Shaping a minibinder for a Dabb family protein

How can a small protein grip a surface where oily side chains sit among charged ones? Covering nonpolar groups is generally favorable, but a charge stripped of water needs a new partner. This is the problem posed by a largely helical site on the target, a Dabb family protein from Alphaproteobacteria.

The target sequence is: MSFRHITLVRFKPELTEAERLAYATAVIALHRDKGREVAAAPNVGSGPNHYDFAATVDFPDEAAFRAYIASPEHKAYVENFGKPMVDQLAVIQQII

The starting binder, 78 residues long, is: QSAVERILEDYDFGGVLYVLYSLYGDEPSEEAAREFVRNMFDMDLSDEEIDELVDILRNSPNKEELFEEFLEDDERFQ

All structures and effects here come from comparing computer predictions, and none is measured. Each round alters the template, meaning the best design so far. Mutations always belong to the binder, and target residues are identified as such.

Problem. S22, in binder helix 2, lies against target R66 and hydrogen bonds to it, while D73, in binder helix 5, forms a salt bridge with target K83. What do S22G and D73N do together?

Solution. Predicted binding is about the same, so the template stays. G22 only grazes target R66 and N73 has no lasting contact, while binder Y18 gains a backbone hydrogen bond with R66. Neither original side chain seems essential, though the new bond may compensate.

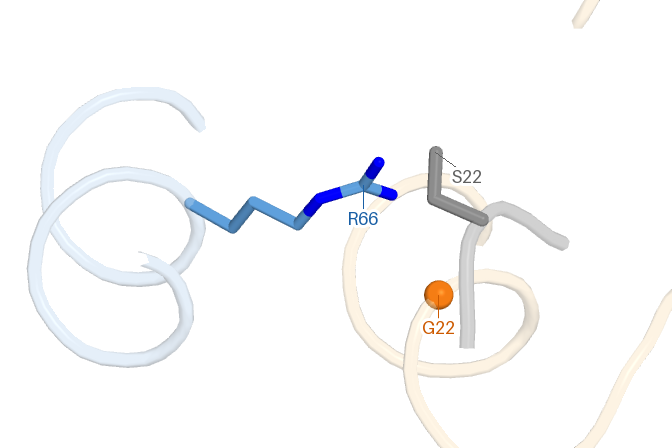
S22G is shown beside target R66, with the old side chain gray, the new residue orange and the target blue. Only one of the repeated predictions is pictured each time, with dashes for its possible hydrogen bonds; only those that persist from model to model count as bonds in the text.

Problem. Binder loop residue D42 has no regular target partner, and F77, in the binder's tail, makes a backbone hydrogen bond with target H5. How does D42L with F77E fare?

Solution. The predicted effect is negative, and the pair is dropped. The variant cannot be placed reliably on the target. Trading an aromatic ring for a charge may be costly, but D42L could also be responsible.

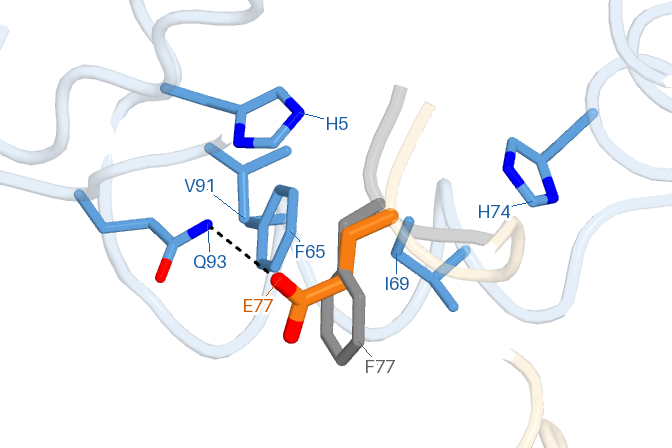
F77E is shown with target H5, F65, I69 and V91.

Problem. F77Y adds a hydroxyl to the same tail residue, whose backbone bond is with target H5. What follows?

Solution. The modelled interface holds level, and the template keeps F77. The tyrosine rests against target V78, G82 and K83, while binder Q78 loses its packing with target L89. Gain and loss may cancel.

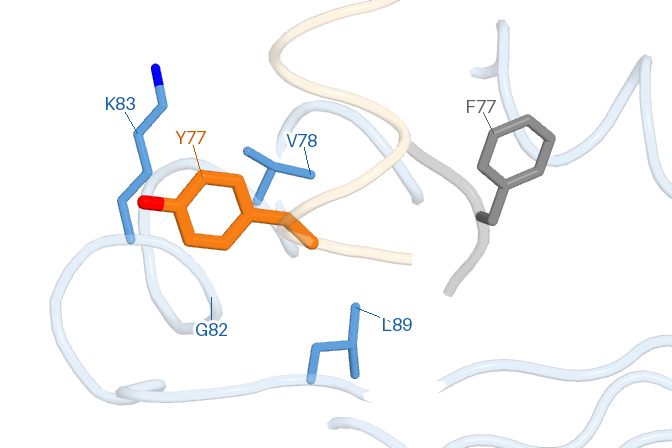
F77Y is shown near target V78, G82, K83 and L89, with the old binder laid onto the new pose.

Problem. Binder loop residue D12 hydrogen bonds to target A70, backbone to backbone. The binder's terminal Q78 has backbone bonds with target H5 and Y68, hydrogen bonds to target Y23 and Y77, and leans on target Y77 and L89. What comes of D12E with Q78R?

Solution. This is a poorer predicted binder, and it is set aside. With no dependable binding arrangement to inspect, the longer acid and the new positive charge both remain suspects.

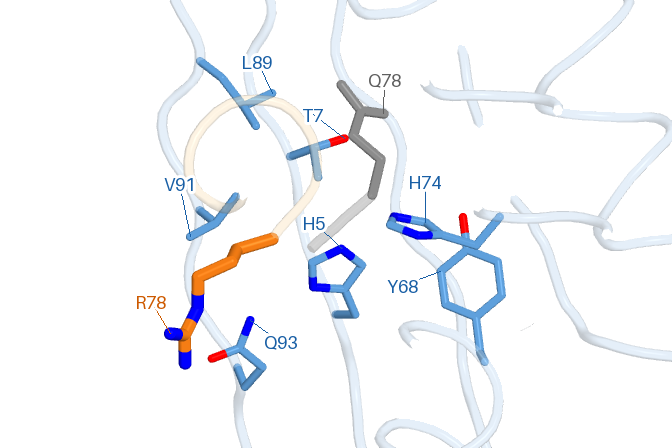
Q78R is shown among target H5, Y68, L89 and Q93, with the variant laid onto the template's pose.

Problem. Binder Y11, in a loop, touches target S71 and P72, and binder F70, in helix 5, covers target I69. What is the effect of Y11L with F70Y?

Solution. The pair is predicted to impair binding and is not kept. No trustworthy complex emerges. Either removing a ring beside proline or bringing a hydroxyl toward isoleucine could upset nonpolar packing.

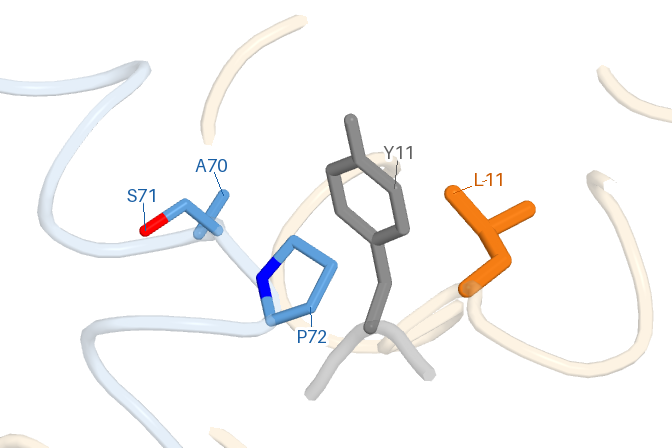
Y11L is shown with target A70, S71 and P72.

Problem. M40, in binder helix 3, sits against target A67, and binder Q78 has its polar network around target H5, Y23, Y68 and Y77. How do M40A and Q78K play out?

Solution. The modelled interface deteriorates, so the template stands. The binder's placement becomes uncertain. A positive side chain at position 78 again accompanies a loss, although shortening methionine may also remove useful packing.

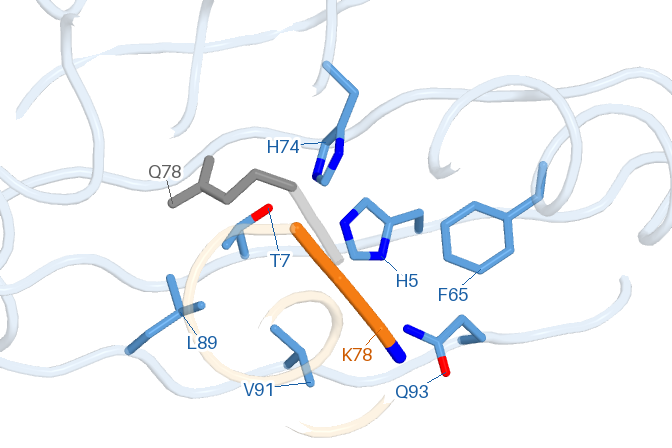
Q78K is shown among target H5, T7, L89 and V91.

Problem. Binder S22 hydrogen bonds to target R66, and binder tail residue R76 has a backbone bond with target H74. What happens with S22D and R76M?

Solution. The predicted effect is neutral, and neither is adopted. D22 packs and forms a salt bridge with target R66, but also approaches target E62, whose like charge may offset the attraction. M76 keeps the backbone bond, which needs no particular side chain.

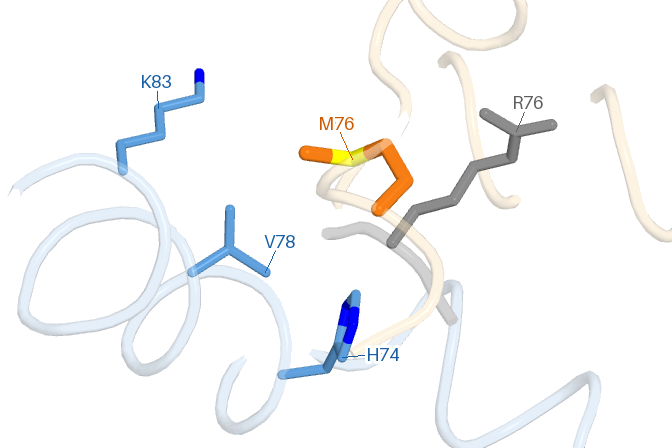
R76M is shown with target H74, V78 and K83.

Problem. Binder D12 pairs with the backbone of target A70, while binder D42 has no stable contact. Where do D12E and D42K lead?

Solution. Predicted binding weakens, and the variant is discarded. No reliable contacts are available to explain why. D12E has now appeared in two losses, but so have changes at position 42, and neither has been tested alone.

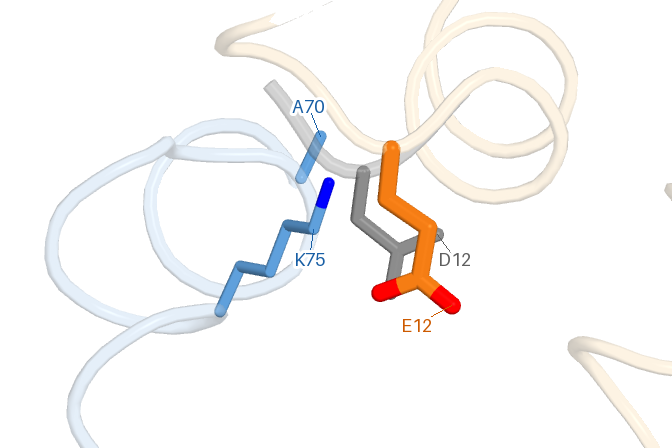
D12E is shown beside target A70 and K75.

Problem. A32, in binder helix 3, makes no consistent contact, whereas binder Q78 reaches target H5, Y23, Y68, Y77 and L89. What do A32E and Q78G bring?

Solution. The prediction hardly moves, and the template is retained. E32 finds no partner, and G78 keeps only the backbone bond with target Y68. Despite its many contacts, the glutamine side chain appears to contribute little, unless A32E masks its loss.

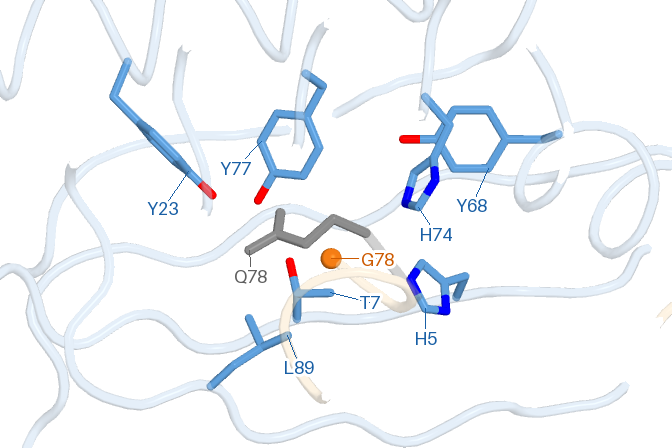
Q78G is shown with target H5, Y23, Y68, Y77 and L89.

Problem. In binder helix 1, E9 has a backbone bond with target K75, and D10 touches target P72. How does the interface respond to E9M with D10P?

Solution. It is predicted to be about as good, and the template stays. Both contacts survive, suggesting that neither depends on an acid. Binder E75 also meets target K83, and binder Q78 adds a backbone bond with target H74, without net benefit.

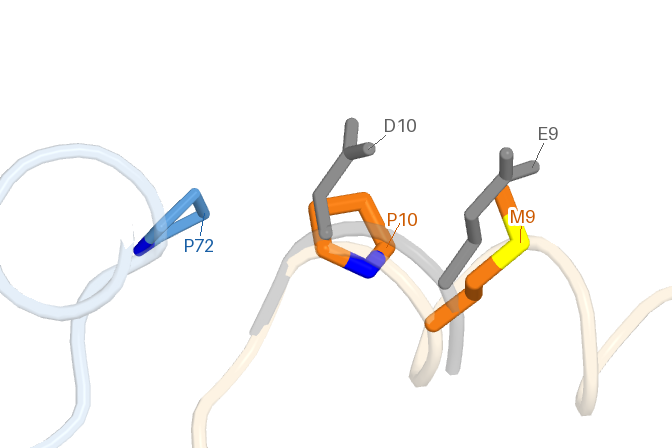
D10P and E9M are shown near target P72.

Problem. Binder F70 covers target I69, and binder D73 pairs with target K83. What results from F70L with D73V?

Solution. The predicted effect is negative, and both are left behind. The variant has no convincing position on the target. Since the first round tolerates losing the salt bridge, suspicion falls on the missing ring or on valine, which is a poor helix former.

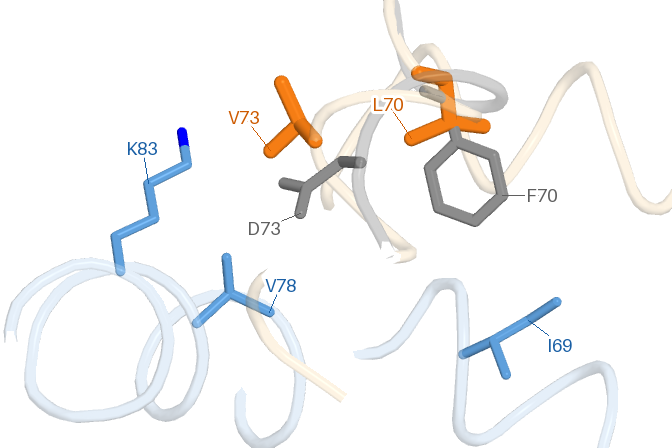
F70L and D73V are shown with target I69, V78 and K83, with the variant laid onto the template's pose.

Problem. D73E alone lengthens the acid that pairs with target K83. Does the extra reach matter?

Solution. Modelled binding is essentially unchanged, so D73 remains. The glutamate keeps the salt bridge and touches target V78, but nears the negative target E79, possibly paying for its packing with repulsion.

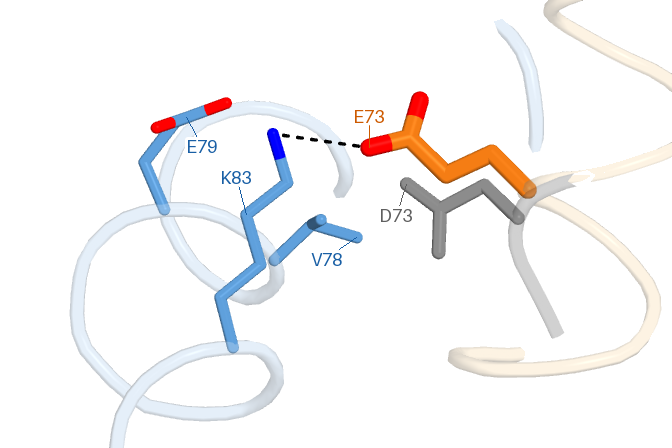
D73E is shown with target V78, E79 and K83.

Problem. Binder D12 bonds to the backbone of target A70, and D74, in binder helix 5, merely brushes target L89. What do D12N and D74Y do?

Solution. The modelled interface improves greatly, and this variant becomes the template. N12 keeps the backbone bond and lies against target K75, while Y74 settles onto target F65 and I69. Binder D73 now touches target V78 and nears the like charge of target E79, and binder F77 gains a backbone bond with target Y77. Replacing an acid with a ring beside nonpolar residues plausibly helps, but its share cannot be separated from that of D12N.

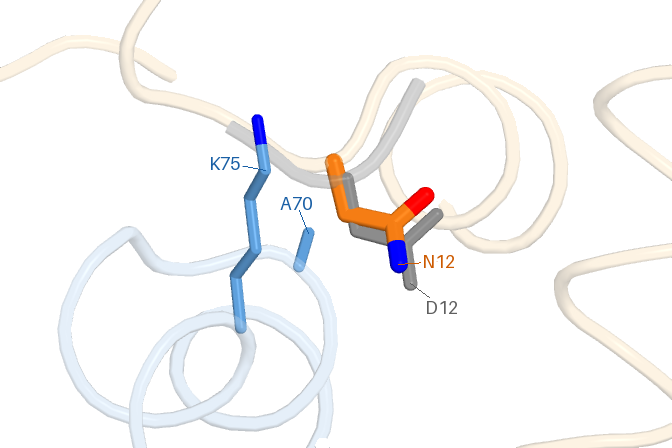
D12N is shown beside target A70 and K75.

Problem. V19, in binder helix 2, presses against target R66. What does V19A do?

Solution. It is predicted to improve binding and joins the template. A19 still touches target R66, binder Y11 and N12 gain packing with target A70, and binder L23 reaches target E62. Binder N12, Y18 and D73 lose their packing with target K75, I69 and V78, respectively. The smaller side chain probably lets the binder settle into a better fit.

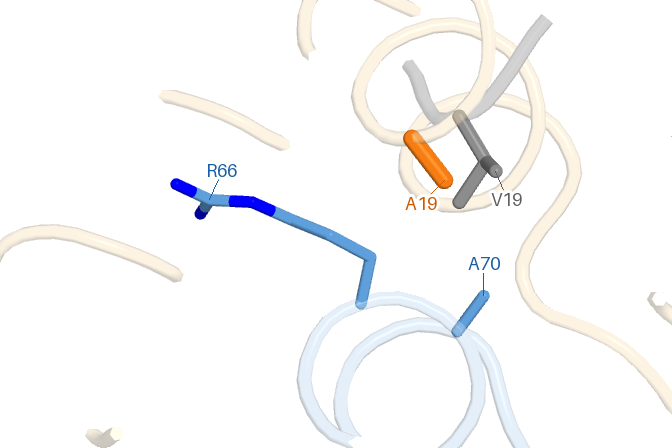
V19A is shown with target R66 and A70.

Problem. Binder loop residues S60 and E75 both lack persistent target contacts. What follows from S60D with E75L?

Solution. The result is a better predicted binder, and both are carried forward. D60 remains without a partner, and L75 just skims target I69. Binder Y74 gives up packing with target I69 and a hydrogen bond to target R66, instead lying against target V78 and E79 and hydrogen bonding to the latter. The salt bridge from binder D73 to target K83 disappears. The benefit may be indirect, and it cannot be assigned to either mutation.

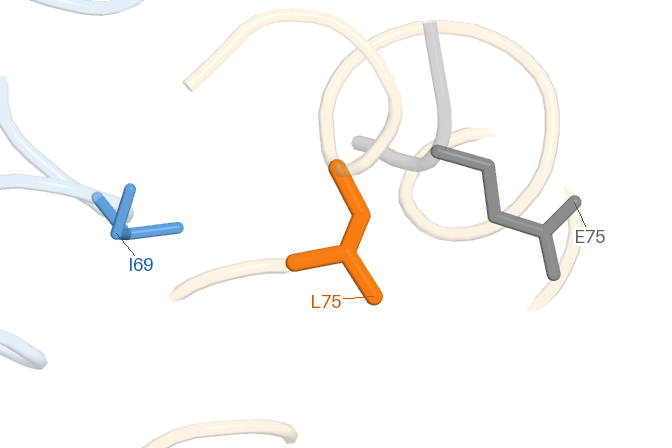
E75L is shown near target I69, with the old binder laid onto the new pose.

Problem. L71, in binder helix 5, has no sustained contact with the target. How does L71K fare?

Solution. The predicted effect is negative, so leucine stays. K71 has no target partner either. Binder Y74 gains packing with target H74 but loses it with target E79, and binder D10 and F77 lose backbone bonds with target K75 and H74, respectively. Leucine may support the binder's own fold and thereby position the residues that do make contact.

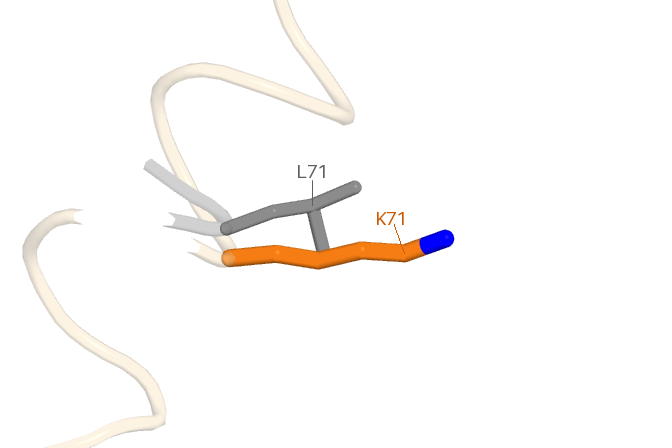
L71K is shown with no target residue close enough to draw.

The best design overall carries D12N, V19A, S60D, D74Y and E75L. It is a far better predicted binder than the start, and its interface is modelled with confidence.

Its sequence is: QSAVERILEDYNFGGVLYALYSLYGDEPSEEAAREFVRNMFDMDLSDEEIDELVDILRNDPNKEELFEEFLEDYLRFQ

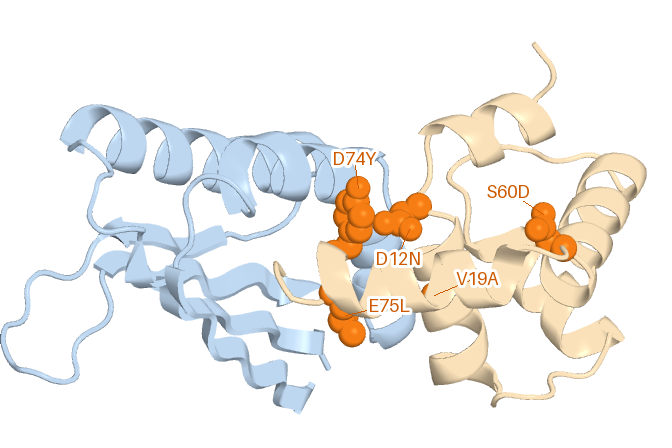
The whole final complex is shown with the target pale blue, the binder pale orange and the side chains that differ from the start as orange spheres.

The predictions favor a binder that combines backbone hydrogen bonds with aromatic packing. Binder positions 9 to 12 hold the target stretch from A70 to K75, with tyrosine at 11 and a neutral amide at 12. Facing target R66, a small residue is preferred at binder position 19, while binder L23 and M40 offer nonpolar surfaces to target E62, A63 and A67. Binder F70 covers target I69, binder Y74 meets target K75, V78 and E79, and binder F77 lies on target V78, G82, K83 and V86. Leucine is favored at binder position 71 and, alongside D60, at 75.

The salt bridges tried with target R66 and K83 bring no clear predicted gain, and the side chain of binder Q78 seems dispensable. The clearest thing to avoid is lysine at binder position 71. On the weaker evidence of paired mutations, the predictions also discourage glutamate at 12 or 77, a positive side chain at 78, and the replacements tried at 11, 40, 42 and 70.